A tryptophan on a strand, next to a helix lined with charged side chains, marks this site on the DUF4242 domain-containing protein from Polyangiales. The binder is a 124-residue nanobody. All structures here are models, and each verdict on whether an edit helps, hurts or leaves binding alone comes from computation, not measurement.

Target: MARIVVDQHFQRPLTEDDYTRTARRLDVRLDEHGAAWRRSYLSQDRFRMTCEFEARDVDAVRDAYLEADVPFDAIWGADVSAVEDYPELLEKLNEVEGELEEASAPRRTRRRSRSHQEARH

Starting nanobody: QVQLQESGGGLVQPGGSLRLSCAASGRTSSMYLMGWFRQAPGKGREFVASILWNDGDTDYTDSVKGRFTISRDNAKNTMYLQMNNLKPEDTATYYCARGFPFGRGDFGGSVDHWGQGTQVTVSS

Modelled complex:
Amino acid sequence: MARIVVDQHFQRPLTEDDYTRTARRLDVRLDEHGAAWRRSYLSQDRFRMTCEFEARDVDAVRDAYLEADVPFDAIWGADVSAVEDYPELLEKLNEVEGELEEASAPRRTRRRSRSHQEARH
Amino acid sequence: QVQLQESGGGLVQPGGSLRLSCAASGRTSSMYLMGWFRQAPGKGREFVASILWNDGDTDYTDSVKGRFTISRDNAKNTMYLQMNNLKPEDTATYYCARGFPFGRGDFGGSVDHWGQGTQVTVSS
Repeated sequence: MARIVVDQHFQRPLTEDDYTRTARRLDVRLDEHGAAWRRSYLSQDRFRMTCEFEARDVDAVRDAYLEADVPFDAIWGADVSAVEDYPELLEKLNEVEGELEEASAPRRTRRRSRSHQEARH
Repeated sequence: QVQLQESGGGLVQPGGSLRLSCAASGRTSSMYLMGWFRQAPGKGREFVASILWNDGDTDYTDSVKGRFTISRDNAKNTMYLQMNNLKPEDTATYYCARGFPFGRGDFGGSVDHWGQGTQVTVSS
């Protein structure tokens, strides 16, 4: 299996309704091609999105997007590097996050915004 | 398409426990956002708990925090709701749901599939 990345942009900020409608179409085609969604990054202004998949190859994901009539800017295969692969860096990161949390926030029961929430992979 | 089947509902006394299960079948290669909603007689359907399938991140409505725990078993494509210290106000039909996360994983108007529901009744 390979990690596949899809870059997209939108002419208007992506709305929940547009996203849901598109996701529904794409889900069917991704499943038919054996591609599994991993995560997405939606820009805060909602003009750009990057999606990550596990799939056999780039063609599996490209075919799904084309068959679903979902526009994209680029699709490419990726090698993945993450802080979880580097125990010493992960340890330092956990120390820094602890210090920032203690210094800045009242109690958090939060659903933190976890960009790559990272904790495991 | 995905198919969702709930089980585990029943009649229980206040303070008791139940565990609900939601088995997914059919197209299960991506589960996205899974969760539980409930509907009491004469009320609208309300959010109870959710789990982001890929990373296990969870969310709960305030009235169940500390009492209910949502979990998943990736290998079985099954979601669970462990309900402890049940109260009469927890009486409802509980529905399994799948949605597409938007932003922070809110269901919003994005529930894609519903189960048929399982009844939970908490009565002395």

Numbering is sequential along each chain, with no antibody scheme applied. The nanobody's CDR1 lies by target Asp27 and Asp31, CDR2 meets target Trp37, and CDR3 reaches toward target Tyr19 and Arg24. Each trial edits the incumbent, the best design so far. Edited positions always belong to the binder.

## Trial 1: p.Arg104Asp

With p.Arg104Asp in CDR3, computed binding is about the same. Arg104 sits near the like charge of target Arg111, whereas Asp104 only grazes target Arg120. The pose moves, and binder Phe100 loses its packing against target Ala23 and Arg24, which may offset any relief from repulsion. The incumbent stays.

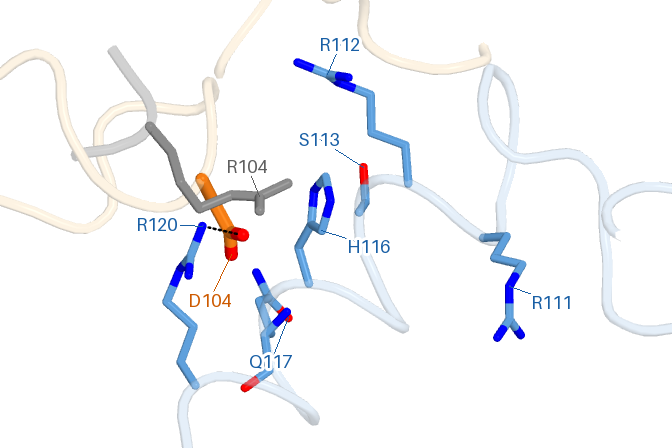
p.Arg104Asp near target Arg111 and Arg120, with the old side chain gray, the new one orange and target residues blue. These views use one predicted model apiece and draw its polar contacts as dashes; the text follows the consensus of the predictions, so the two can differ.

## Trial 2: p.Arg27Asp and p.Asp112Ser

Combining p.Arg27Asp in CDR1 with p.Asp112Ser in CDR3 sends computed binding down. Binder Arg27 forms salt bridges with target Asp27 and Asp31, and binder Asp112 forms one with target Arg24. The variant has no reliable pose. Putting an acid beside acids and removing a charge partner are both plausible costs, and neither edit is kept.

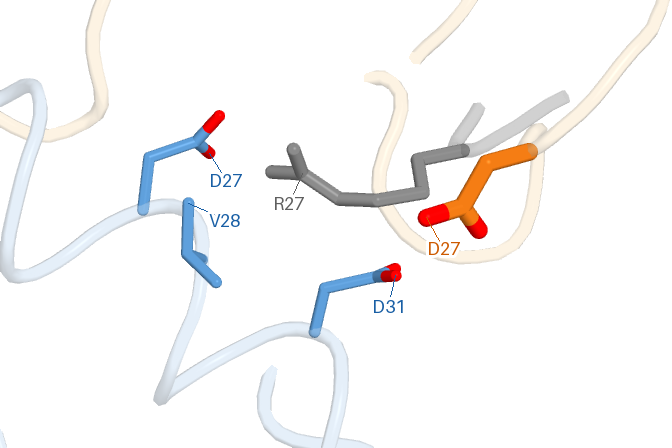
p.Arg27Asp beside target Asp27, Val28 and Asp31.

## Trial 3: p.Gly103Phe

The CDR3 edit p.Gly103Phe leaves computed binding essentially level. Gly103 has no stable contact, while Phe103 lies against target Tyr19, Ser40, Tyr41, Leu42 and Met49. This largely hydrophobic patch suits a ring, but the pose shifts and binder Pro101 leaves target Trp37, possibly cancelling the benefit. The edit is not retained.

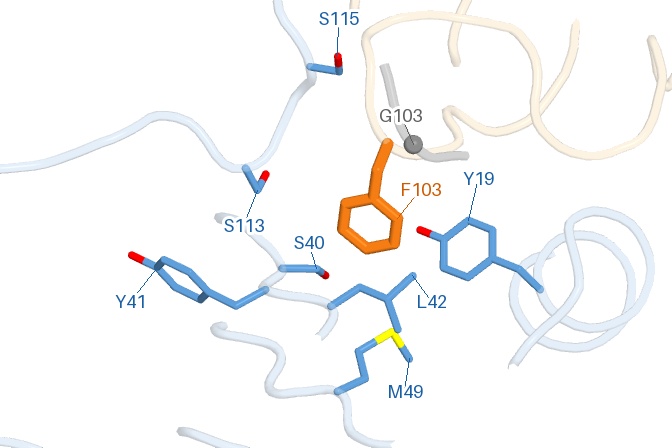
p.Gly103Phe with target Tyr19, Ser40, Tyr41, Leu42 and Met49.

## Trial 4: p.Tyr32Leu and p.Arg104Tyr

A variant with p.Tyr32Leu in CDR1 and p.Arg104Tyr in CDR3 is predicted to bind about as tightly as the incumbent. Leu32 loses the tyrosine's faint contact with target Asp27. Tyr104 replaces the repulsion from target Arg111 with packing against target Arg112. These look like peripheral exchanges, and the incumbent stands.

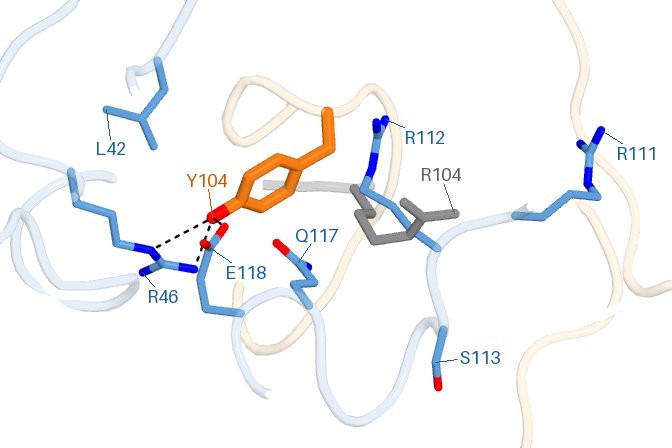
p.Arg104Tyr near target Arg111 and Arg112.

## Trial 5: p.Asp55Leu and p.Asp112Leu

Computed binding goes down with p.Asp55Leu in CDR2 and p.Asp112Leu in CDR3, and both are dropped. Asp55 has no lasting target contact, but Asp112 pairs with target Arg24, which leucine cannot do. That bridge is the more obvious suspect, although the variant cannot be placed with confidence and the edits are not tested separately.

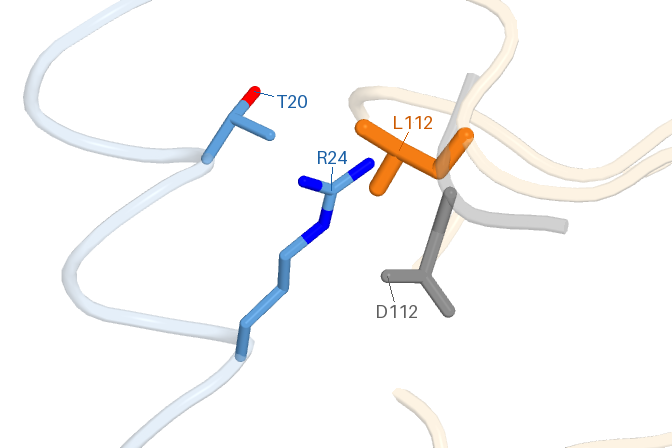
p.Asp112Leu beside target Thr20 and Arg24.

## Trial 6: p.Asn54Asp and p.Pro101Gln

With p.Asn54Asp in CDR2 and p.Pro101Gln in CDR3, the nanobody is predicted to bind more weakly. Asn54 hydrogen-bonds to the backbone of target Trp37 and Arg38. Pro101 rests on that tryptophan, and its backbone bonds to target Tyr19. Aspartate lacks the amide's hydrogen-bond donor and glutamine lacks proline's rigidity, so either might explain the uncertain pose. The incumbent is unchanged.

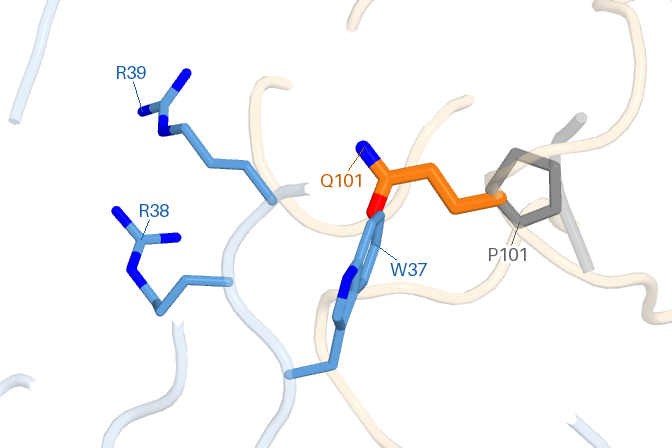
p.Pro101Gln laid onto the incumbent's pose, near target Trp37, Arg38 and Arg39.

## Trial 7: p.Arg27Met and p.Phe102Leu

The pair p.Arg27Met in CDR1 and p.Phe102Leu in CDR3 lowers computed binding and is set aside. Methionine cannot reproduce the arginine's salt bridges to target Asp27 and Asp31. Phe102 spans target Leu14, Thr15, Glu16, Tyr19, Leu42 and Arg46, a surface leucine may be too small to cover. No dependable pose emerges to show which matters more.

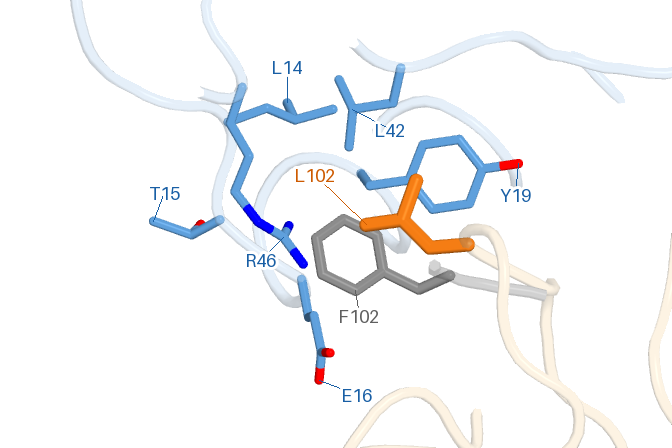
p.Phe102Leu among target Leu14, Thr15, Glu16, Tyr19, Leu42 and Arg46.

## Trial 8: p.Phe100Ala

On its own, p.Phe100Ala in CDR3 makes computed binding go down. The phenylalanine lies along the target helix at Ala23, Arg24 and Asp27, and with alanine the model finds no convincing placement. A methyl group probably cannot replace the ring's broad contact. Phe100 stays.

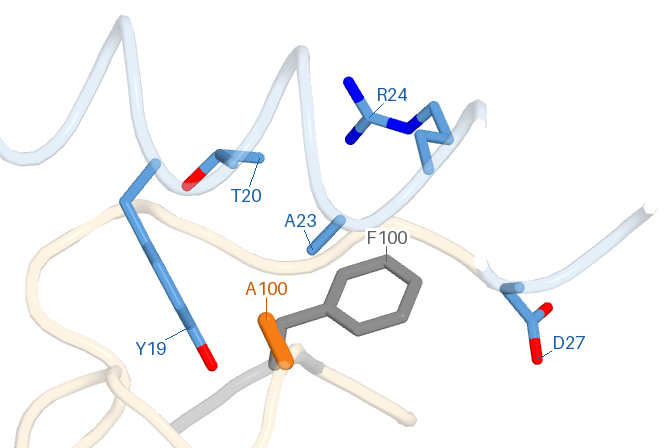
p.Phe100Ala laid onto the incumbent's pose, facing target Ala23, Arg24 and Asp27.

## Trial 9: p.Asn54Gln and p.Asp112Asn

Introducing p.Asn54Gln in CDR2 and p.Asp112Asn in CDR3 gives a design predicted to bind more weakly, so neither is adopted. Glutamine may overreach the backbone of target Trp37 and Arg38, while asparagine lacks the charge that pairs with target Arg24. The pose is unresolved, as in both earlier trials that replace Asp112, but each also carries a second edit.

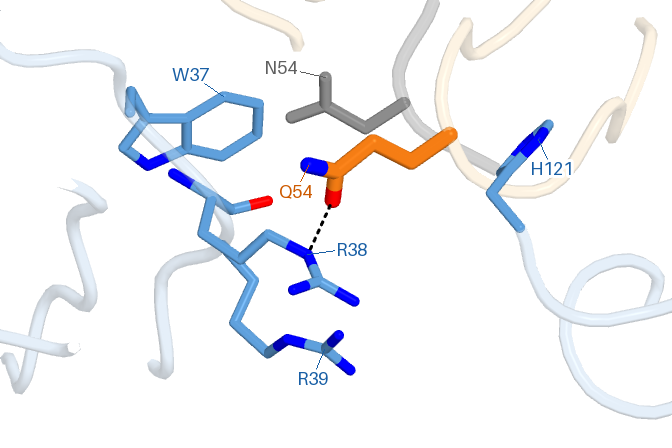
p.Asn54Gln beside target Trp37 and Arg38.

## Trial 10: p.Arg27Lys and p.Tyr32Phe

Two CDR1 edits, p.Arg27Lys and p.Tyr32Phe, bring computed binding down and are discarded. Lysine keeps the positive charge but may not span target Asp27 and Asp31 as arginine's forked tip does. Tyr32 only brushes target Asp27, though its hydroxyl could matter within the binder. Without a trustworthy pose, both explanations remain tentative.

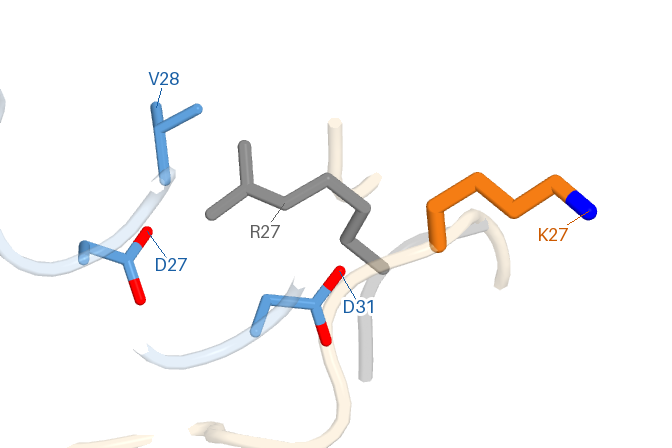
p.Arg27Lys laid onto the incumbent's pose, by target Asp27, Val28 and Asp31.

## Trial 11: p.Leu52Ala and p.Phe100Tyr

With p.Leu52Ala in CDR2 and p.Phe100Tyr in CDR3, computed binding goes up. Tyr100 preserves the ring's packing on target Ala23, Arg24 and Asp27 and adds a hydrogen bond to that aspartate. Position 52 makes no steady target contact before or after. The new bond is the visible explanation, but the pose also shifts, and the smaller alanine could contribute. Both edits enter the incumbent.

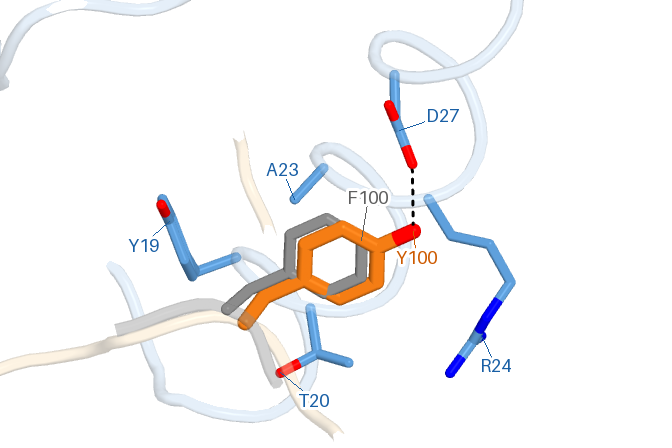
p.Phe100Tyr against target Ala23, Arg24 and Asp27.

## Trial 12: p.Ser29Leu

The nanobody carrying p.Ser29Leu in CDR1 is predicted to bind more tightly and becomes the incumbent. Serine's hydrogen bond to target Asp27 gives way to leucine packing across target Asp27, Val28 and Asp31. As the pose adjusts, binder Ser30 and the backbone of binder Met31 bond to target Asp27, and the backbone of binder Tyr100 bonds to target Thr20. These gains apparently outweigh the losses, which include the salt bridge from binder Arg27 to target Asp27.

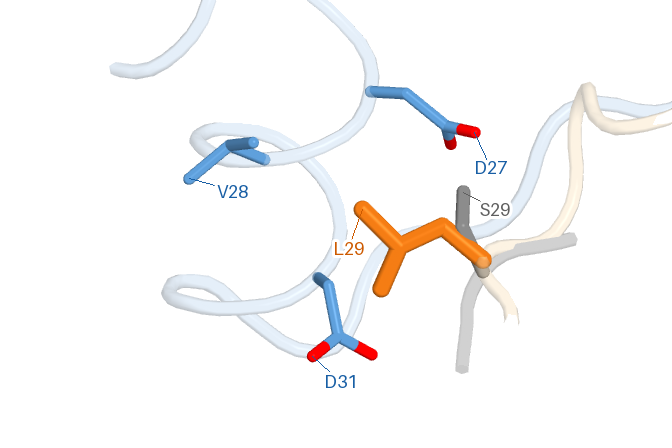
p.Ser29Leu against target Asp27, Val28 and Asp31.

## Trial 13: p.Met31His and p.Phe102His

Computed binding goes down sharply with p.Met31His in CDR1 and p.Phe102His in CDR3. In the incumbent, Met31 nestles against target Ala23, Asp27 and Trp37, and Phe102 against target Tyr19 and Leu42. The more polar histidine probably suits these largely nonpolar contacts poorly, though either edit could account for the loss of a credible pose. Neither carries forward.

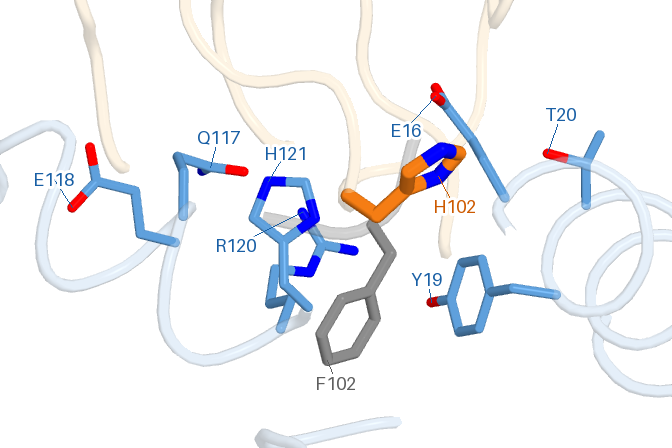
p.Phe102His laid onto the incumbent's pose, near target Glu16, Tyr19 and Thr20.

## Trial 14: p.Arg104Asp

Applied to the present incumbent, p.Arg104Asp in CDR3 is predicted to weaken binding and is not kept. Neither side chain holds a target contact, so there is no evident repulsion to relieve. The pose shifts and binder Phe102 gains packing on target Leu14 and Thr15. The contacts do not explain the decline.

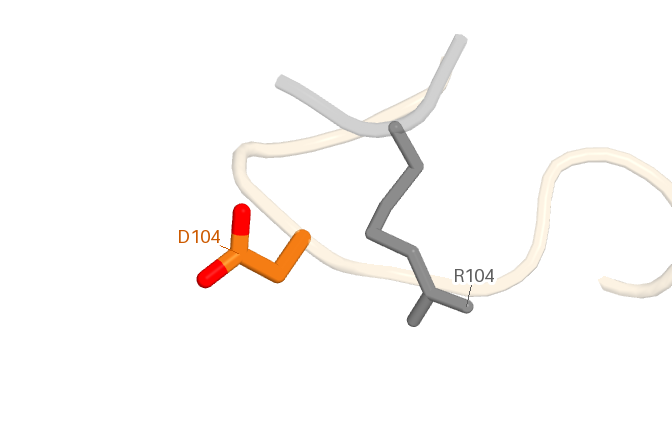
p.Arg104Asp with the old binder laid onto the new pose, and no target residue near enough to draw.

## Trial 15: p.Gly103Phe and p.Arg104Asp

Together, the CDR3 edits p.Gly103Phe and p.Arg104Asp make computed binding go up, and both join the incumbent. Where glycine only skims target Arg114, Phe103 covers target Tyr19, Ser40, Tyr41, Leu42 and Met49. Position 104 gains a backbone hydrogen bond to target Gln117. Since Asp104 alone is unfavorable on the same incumbent, the ring appears to make the difference. Whether it needs Asp104 is unknown, because Phe103 alone is tested only in the starting design, where it is neutral.

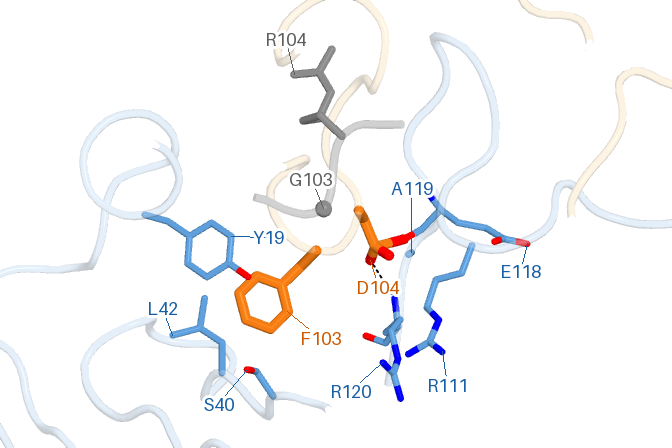
p.Gly103Phe and p.Arg104Asp with target Tyr19, Ser40, Leu42 and Arg120.

## Trial 16: p.Ala52Asp

With p.Ala52Asp in CDR2, the design is predicted to bind far more weakly, and Ala52 stays. Neither residue has a consistent target contact. Binder Phe103 loses target Tyr41 and binder Asp112 gains packing on target Arg24, changes that hardly explain so large a fall. A charge here may disturb the binder's own loop packing.

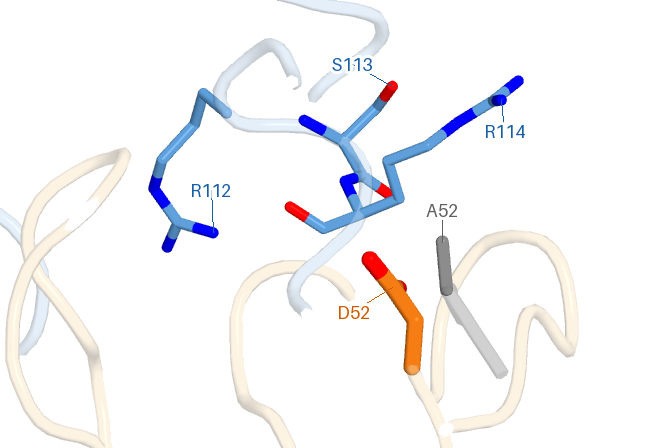
p.Ala52Asp near target Arg112, Ser113 and Arg114.

## The resulting design

The best design is the one from trial 15, carrying p.Ser29Leu, p.Leu52Ala, p.Phe100Tyr, p.Gly103Phe and p.Arg104Asp. Its interface is modelled with confidence, and it is predicted to bind far more tightly than the start.

Final nanobody: QVQLQESGGGLVQPGGSLRLSCAASGRTLSMYLMGWFRQAPGKGREFVASIAWNDGDTDYTDSVKGRFTISRDNAKNTMYLQMNNLKPEDTATYYCARGYPFFDGDFGGSVDHWGQGTQVTVSS

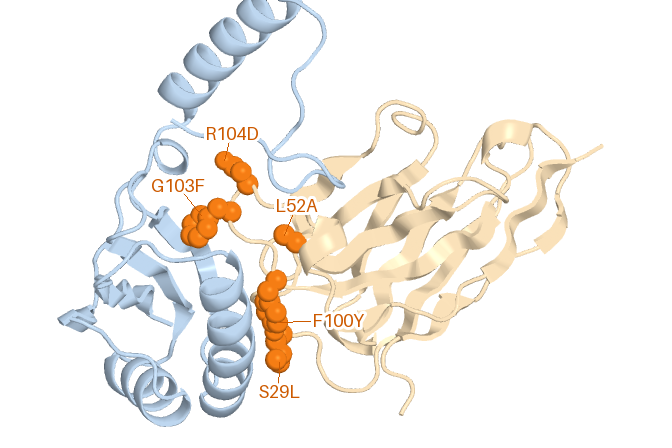
The final complex, with the target pale blue, the binder pale orange and side chains that differ from the start as orange spheres.

## What this target wants

Along the target helix, the predictions favor nonpolar bulk backed by hydrogen bonds. Binder position 100 needs a ring, with tyrosine also able to bond to target Asp27, and leucine at binder position 29 covers target Val28. Binder Phe102 and Phe103 suit the hydrophobic patch around target Tyr19 and Leu42, although the value of Phe103 depends on the surrounding design.

The predictions also favor keeping binder Arg27 opposite target Asp31, binder Asp112 opposite target Arg24, and binder Met31 and Asn54 at target Trp37. The evidence for these, and for Phe102, comes from paired edits and is less direct. Avoid alanine at binder position 100, aspartate at 52 and the histidine pair at 31 and 102. Even conservative swaps at the polar contacts look risky, and aspartate at 104 brings no predicted gain by itself.